# Minibinder contacts with V-type proton ATPase subunit E

The target is V-type proton ATPase subunit E from Clostridiaceae. The site is an extended, mostly helical surface where hydrophobic and charged side chains mix, and a 64-residue minibinder lies across it with two helices. All structures and binding outcomes here come from computation, and none has been measured.

Target sequence: MSNLENLIEKIKEDAENEAKSILEAVNKEKNALVKKKELEAEKKKVEIIEKAEFDNNLLRERIISKAEVDSRNILLEEKQKIIKRVFTLAKENLGNLDKKEYSNYLKSKIDSLDLKGTETLIVQENMRDEILKLNLPYDISKDEFVEAGFLVKDEDIYINYKFNDLVDFYKEDLLNDVAAKLFER

Starting binder sequence: MSAEEFTQEELDKIIEKPRKKARKQLSKNADKILEDAKKAFEKKGIDLNDLVVIILLRSLLEAV

This is the structural model for those sequences.
């Protein structure tokens, strides 16, 4: 081989080796950059998931804690609703007495009162005819009526047997003694 | 199920459970509640044979 041919071949070989070295360096930098970006993306993904899980757990705990507080209030409210329903039902049931029940009650109470005979009875309008049949020694008002129960009037003095007022009178006693035991638990 | 939807379902169960418990507890103890009410009225000298008292006590059982 001539000295010139050896020099030319060496120049080509050196250029090829330099080109390979540049390509290897560029590929190495490319692969490192891609790997770096993939690691950064994975780290961000993990952080986003961990933050979402943390926030979700805090929200869940807050909602559950509030509901547990509200649960105690709901227990009290249900008991109070039932107590109110008792008095509503009692007033309704007393307002729906039949004529026999009403007249027996009125007569029993009138007989227990030791009245003088000067009194006027103020009764339910729908019950007046039935009360007249009792032949009681008292005046039965034809102008004044009550919706439920009756009144015993003597001049300006009234004895009150209106059913709604009787229920309300017993309400205080029932609430104090029974409600205290209901709410102890 | 979304987070909001899951939370609402869970909340509904938490609220409804104490409502059912309250009703069941009162219904289960209805006879004791009636007996305690009768004793309270007797202590105060209230006549248990009075129709208004009888209807009030029956309404206690009916409401429970």
């Amino acid at each position: 081989m001539s000295n010139l041919e050896n020099l030319i071949e060496k120049i080509k070989e050196d250029a090829e080796n330099e080109a390979k070295s540049i390509l290897e360096a560029v590929n190495k930098e490319k692969n490192a950059l891609v790997k770096k970006k993939e690691l950064e993306a994975e780290k961000k993904k993990v952080e986003i998931i961990e933050k979402a899980e943390f926030d979700n757990n805090l929200l869940r705990e807050r909602i559950i804690s509030k509901a547990e507080v509200d649960s105690r209030n709901i227990l009290l409210e249900e008991k109070q609703k039932i107590i109110k329903r008792v008095f509503t039902l009692a007033k309704e049931n007393l307002g729906n007495l039949d004529k026999k029940e009403y007249s027996n009650y009125l007569k029993s109470k009138i007989d227990s009162l030791d009245l003088k005979g000067t009194e006027t009875l103020i009764v339910q309008e729908n019950m007046r005819d039935e009360i007249l049949k009792l032949n009681l020694p008292y005046d039965i008002s034809k102008d004044e009526f009550v919706e439920a129960g009756f009144l015993v009037k003597d001049e300006d003095i009234y004895i009150n047997y209106k059913f709604n007022d009787l229920v309300d009178f017993y309400k205080e006693d029932l609430l104090n003694d029974v409600a205290a035991k209901l709410f102890e638990r | 199920m979304s987070a909001e939807e899951f939370t609402q379902e869970e909340l509904d169960k938490i609220i409804e459970k104490p409502r059912k418990k309250a009703r069941k507890q009162l219904s289960k103890n209805a006879d004791k509640i009636l007996e305690d009410a009768k004793k309270a009225f007797e202590k105060k000298g209230i006549d248990l044979n009075d129709l208004v008292v009888i209807i009030l006590l029956r309404s206690l059982l009916e409401a429970v």

Each mutant is made from, and compared with, the current lead, which is initially the starting design. Replacements always refer to the binder.

## Around target Asn93, Leu174 and Ala67

The first mutant combines R19F, S59A and E62Q, and the predicted effect is negative. Binder Phe19 keeps the arginine's contacts with target Ile74 and Glu78. Ala59 cannot make the serine's hydrogen bonds to target Asn93 and the Ala90 backbone, and Gln62 only grazes Asn93. Losing these polar links may contribute.

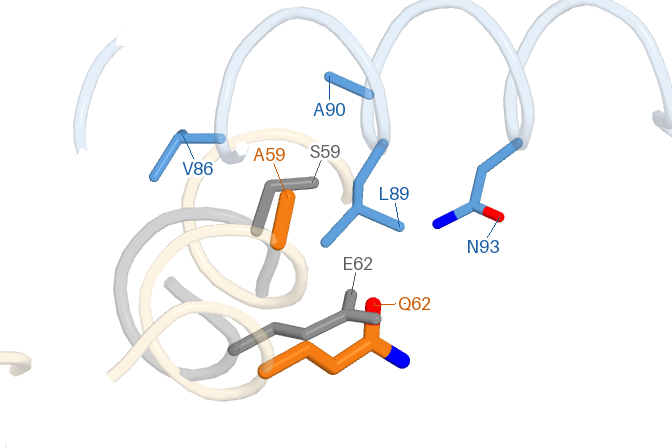
S59A and E62Q near target Val86, Leu89, Ala90 and Asn93, with old side chains gray, new ones orange and target residues blue. Each close-up shows one of several predicted models, with close polar atoms joined by dashes; the text counts only contacts that most of the models share.

F41Y with L56N comes out far behind in the prediction. In the lead, binder Phe41 and Leu56 both rest against target Tyr170 and Leu174, and Leu56 also meets Phe87. The mutant cannot be placed reliably, perhaps because both replacements bring polar groups to a hydrophobic patch.

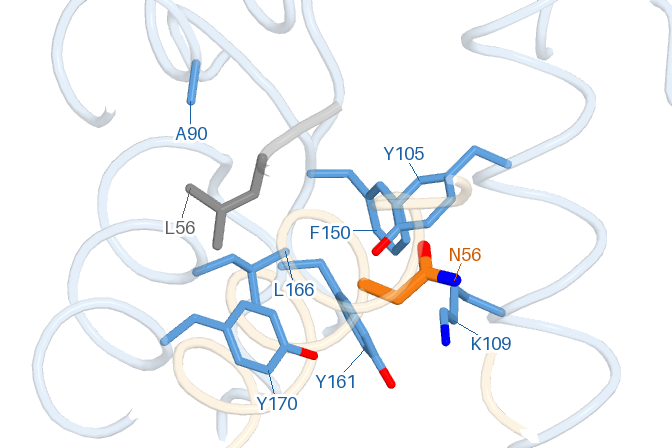
L56N, with the mutant laid onto the earlier pose, shown with target Ala90, Tyr105, Leu166 and Tyr170.

Together, I14L, L51A and S59A are expected to hurt greatly. The original binder residues contact target Ala67 (Ile14), Leu97 and Tyr105 (Leu51), and Ala90 and Asn93 (Ser59). The alanines remove hydrophobic bulk and a hydroxyl, but without a dependable pose the loss cannot be apportioned.

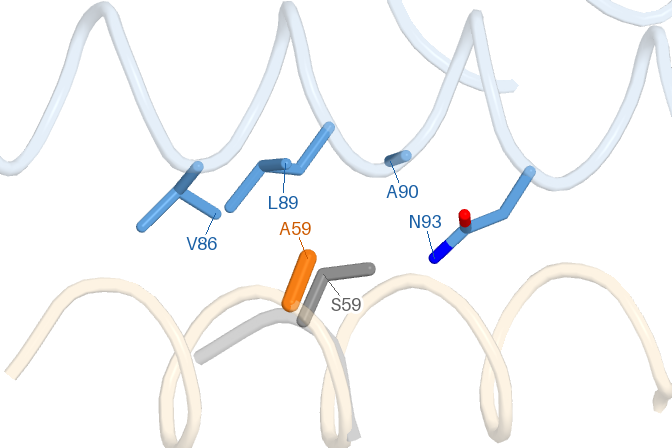
S59A beside target Val86, Leu89, Ala90 and Asn93.

For I14F with A37K, the predicted effect is strongly negative. Binder Ile14 originally meets target Ala67, while Ala37 lies just within reach of Leu174 and Val178. A bulky ring or a charge may suit these spots poorly, although the mutant's position is too uncertain to tell.

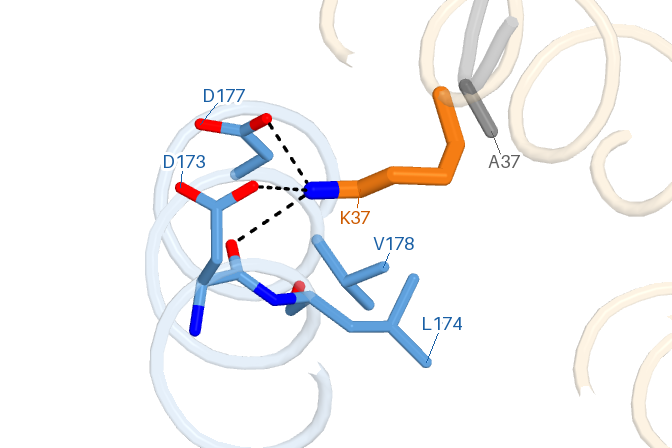
A37K near target Asp173, Leu174, Asp177 and Val178.

## Target Leu75 and the surface from Val86 to Tyr170

A22L with E62Q comes out ahead in the prediction and becomes the current lead. Binder Leu22 keeps the alanine's contact with target Leu75 and leaves Glu78, while Gln62 retains the hydrogen bond to target Asn93. Binder Leu26 shifts toward target Phe183. A larger hydrophobic group beside Leu75 is a plausible benefit, but neither replacement is tested alone.

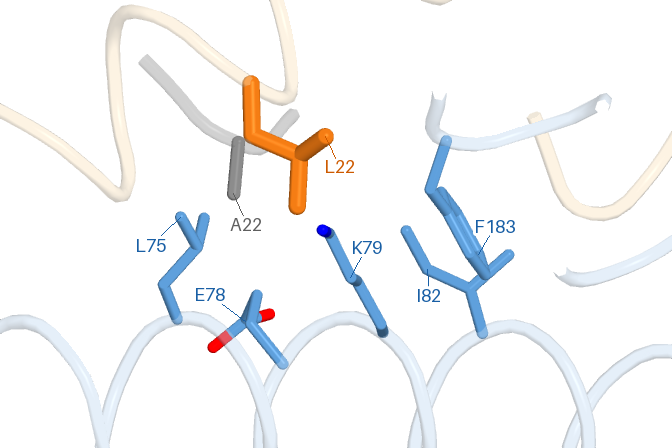
A22L among target Leu75, Glu78, Lys79, Ile82 and Phe183.

V52L alone is expected to hurt. Binder Val52 sits among target Leu94, Tyr105, Phe163, Leu166 and Tyr170, whereas leucine keeps only Leu94 and Tyr170. The pocket seems to prefer valine's compact shape.

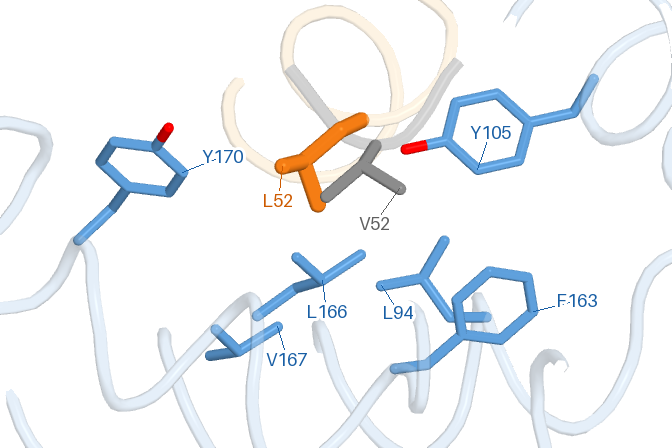
V52L at target Leu94, Tyr105, Phe163, Leu166, Val167 and Tyr170.

The combination of F6L, K21E and F41K has a large negative predicted effect. Binder Leu6 gains contact with target Ile63 and Ile64, and position 21 stays clear of the target. Lys41 loses the ring's contacts with target Asp173 and Leu174, and the nearby salt bridge from binder Lys44 to Asp173 disappears. Removing the aromatic side chain is a likely contributor.

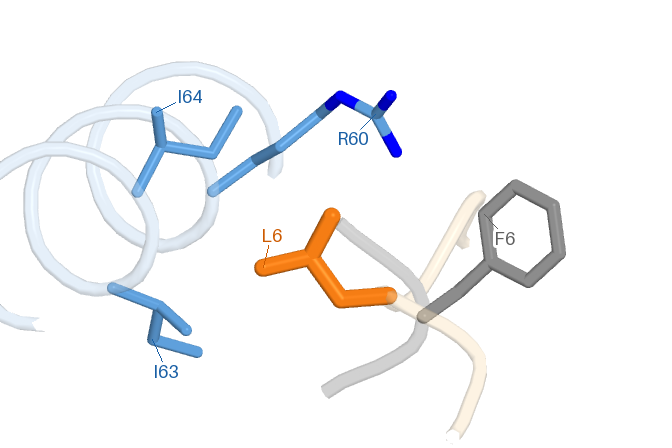
F6L near target Arg60, Ile63 and Ile64, with the old binder laid onto the new pose.

L60A comes out behind in the prediction. Binder Leu60 spans target Val86 and Leu182, but alanine reaches only Val86, suggesting that the longer side chain usefully joins these hydrophobic surfaces.

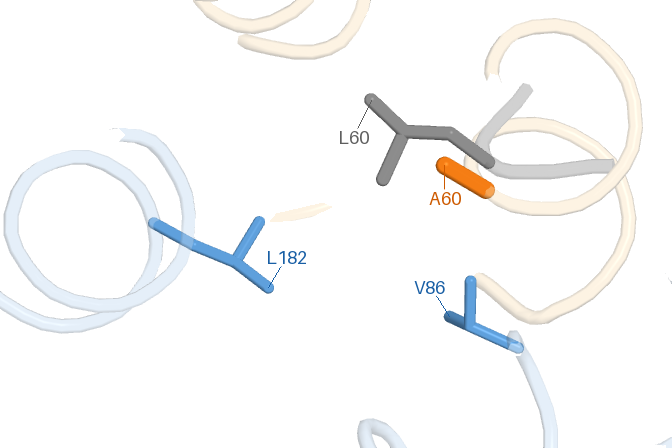
L60A with target Val86 and Leu182.

The predicted effect of E10W, P18Q and V52F is negative. Binder Trp10 adds contact with target Ile63, and Gln18, like the proline, only brushes target Ser71 and Leu75. Phe52 stays in the pocket, trading target Phe163 for Val167, while binder Val53 loses target Tyr170. The ring may crowd its neighbour, but the contacts give no clear explanation.

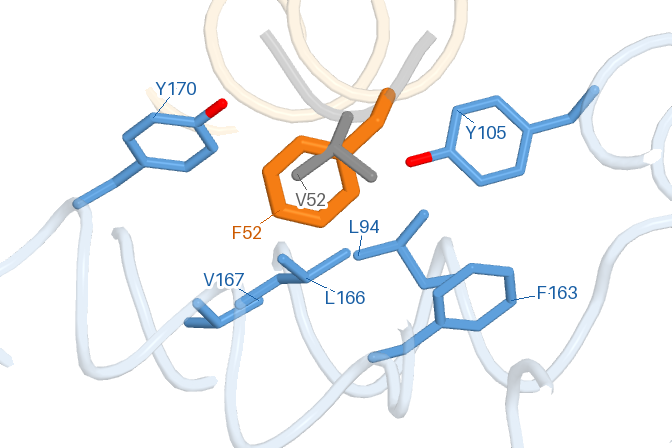
V52F among target Leu94, Tyr105, Phe163, Leu166, Val167 and Tyr170.

I14E, S59F and L60Y are together expected to hurt severely, and no reliable complex emerges. They put a charge near target Ala67, replace the hydroxyl bonded to target Ala90 and Asn93 with a ring, and enlarge the side chain between target Val86 and Leu182. Adjacent aromatics may be too bulky here.

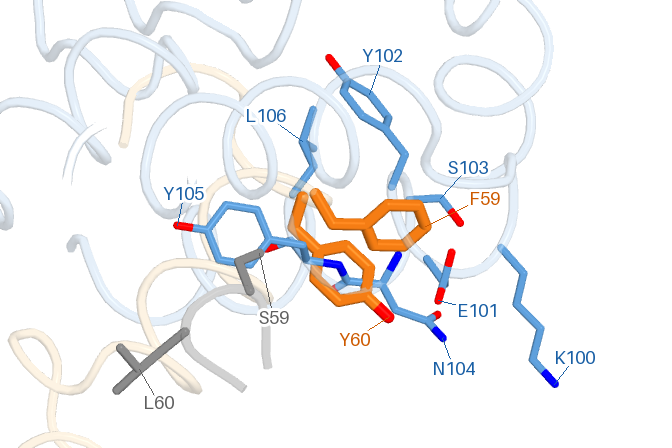
L60Y and S59F, with the mutant laid onto the earlier pose, shown with target Lys100 through Leu106.

## Along the binder's first helix

R19F with Q25H leaves the prediction essentially unchanged, and the lead stays. Binder Phe19 still touches target Glu78 but gives up the arginine's salt bridge and its contact with Ile74. His25 gains a hydrogen bond to the target Leu182 backbone, which may offset the loss.

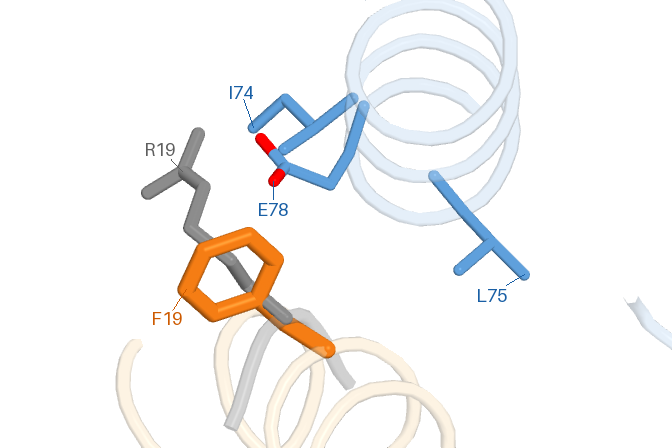
R19F near target Ile74, Leu75 and Glu78.

Q8D, Q25H and A37L together are expected to help, and all are carried forward. Binder position 8 has no lasting target contact before or after, and His25 only skims target Leu182 and Glu184. Where Ala37 met just target Val178, Leu37 also lies against Asp177 and Lys181. This broader packing is the likeliest benefit, though it is not isolated.

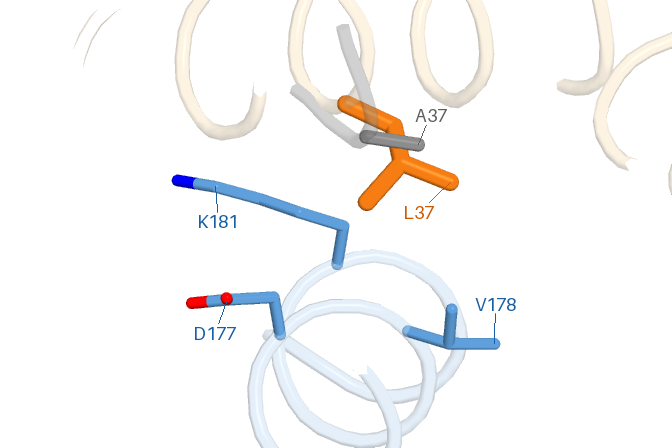
A37L against target Asp177, Val178 and Lys181.

I15R has a positive predicted effect and joins the current lead. Binder Arg15 preserves the isoleucine's contact with target Ile74, extends to Ala67 and forms a salt bridge with Asp70. Arginine probably suits this mixed surface because its carbon chain packs while its charged tip pairs with the acid.

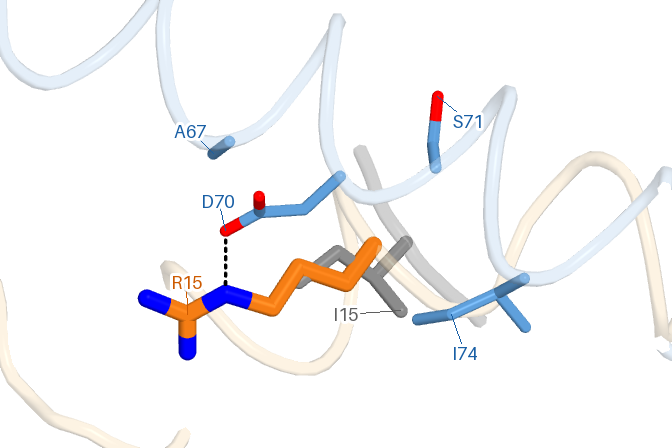
I15R beside target Ala67, Asp70, Ser71 and Ile74.

## Around target Ala90 and Leu94

The mutant carrying P18A, I55A and S59A falls far behind in the prediction. Binder Ala18 loses the proline's close fit against target Ser71 and Leu75. Ala55 keeps target Leu94 but loses Ala90 and Asn93, and Ala59 lacks the serine's hydrogen bonds. Binder Arg15 and Arg19 also approach the like-charged target Lys81.

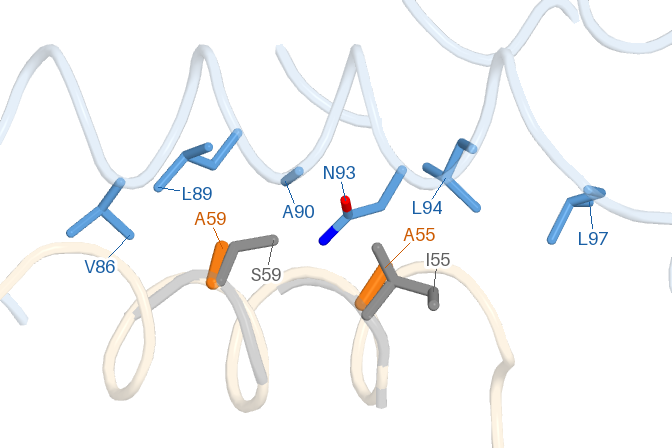
S59A and I55A near target Val86, Leu89, Ala90, Asn93 and Leu94.

I55A alone has a roughly neutral predicted effect and is not retained. Binder Ala55 again keeps only target Leu94, while Ser59 exchanges its hydrogen bonds for one to the target Val86 backbone. The preceding loss therefore probably involves P18A, S59A or the combination, and the serine's exact partner appears flexible.

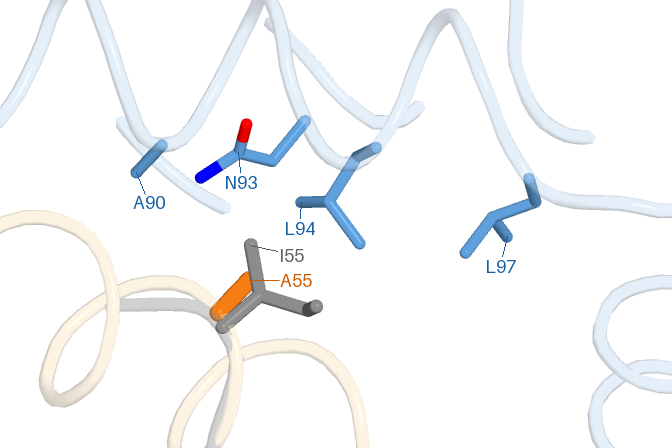
I55A with target Ala90, Asn93, Leu94 and Leu97.

L26I, V52L and S59A are expected to hurt in combination. Binder position 26 moves from target Leu182 to Phe183, and Ala59 again lacks the side-chain hydrogen bonds. Leu52 keeps the valine's contacts this time, so lost pocket contacts cannot be a general explanation for leucine's poorer showing.

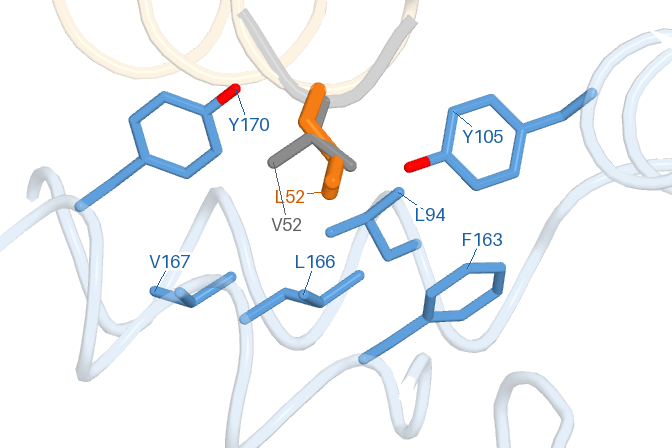
V52L among target Leu94, Tyr105, Phe163, Leu166, Val167 and Tyr170.

## The whole interface

The best design carries Q8D, I15R, A22L, Q25H, A37L and E62Q. It comes out far ahead of the start in the prediction, with a confidently modelled interface.

Final binder sequence: MSAEEFTDEELDKIREKPRKKLRKHLSKNADKILEDLKKAFEKKGIDLNDLVVIILLRSLLQAV

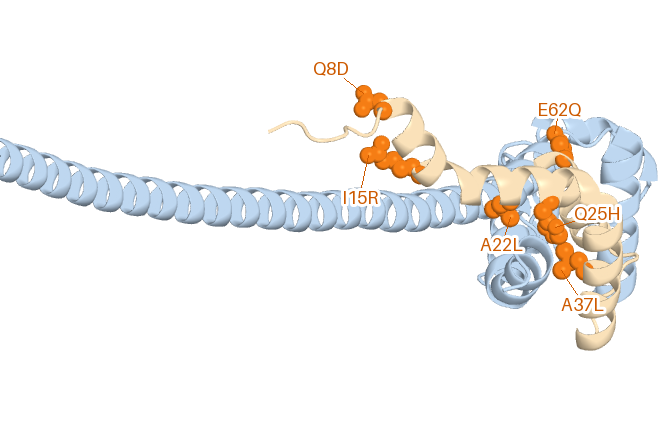
The final complex, with the target pale blue, the binder pale orange and side chains that differ from the start as orange spheres.

On the binder's first helix, the predictions favor Arg15 beside target Asp70 and Ile74. With less certainty, they favor Leu22 against target Leu75 and Phe183, Leu37 against Val178 and Lys181, and Phe41 against Leu174.

On the second helix, they favor a compact Val52 in the pocket of target Leu94, Tyr105, Leu166 and Tyr170, and Leu60 spanning target Val86 and Leu182. Binder Leu51 and Leu56 extend this hydrophobic face, while position 55 tolerates alanine. A small hydrogen-bonding residue appears preferable at 59, although Ser59 is never replaced alone.

The predictions argue against enlarging binder position 52 or shortening 60. Evidence from combined replacements also cautions against polar or charged groups at 37, 41 and 56, and against replacing Ile14.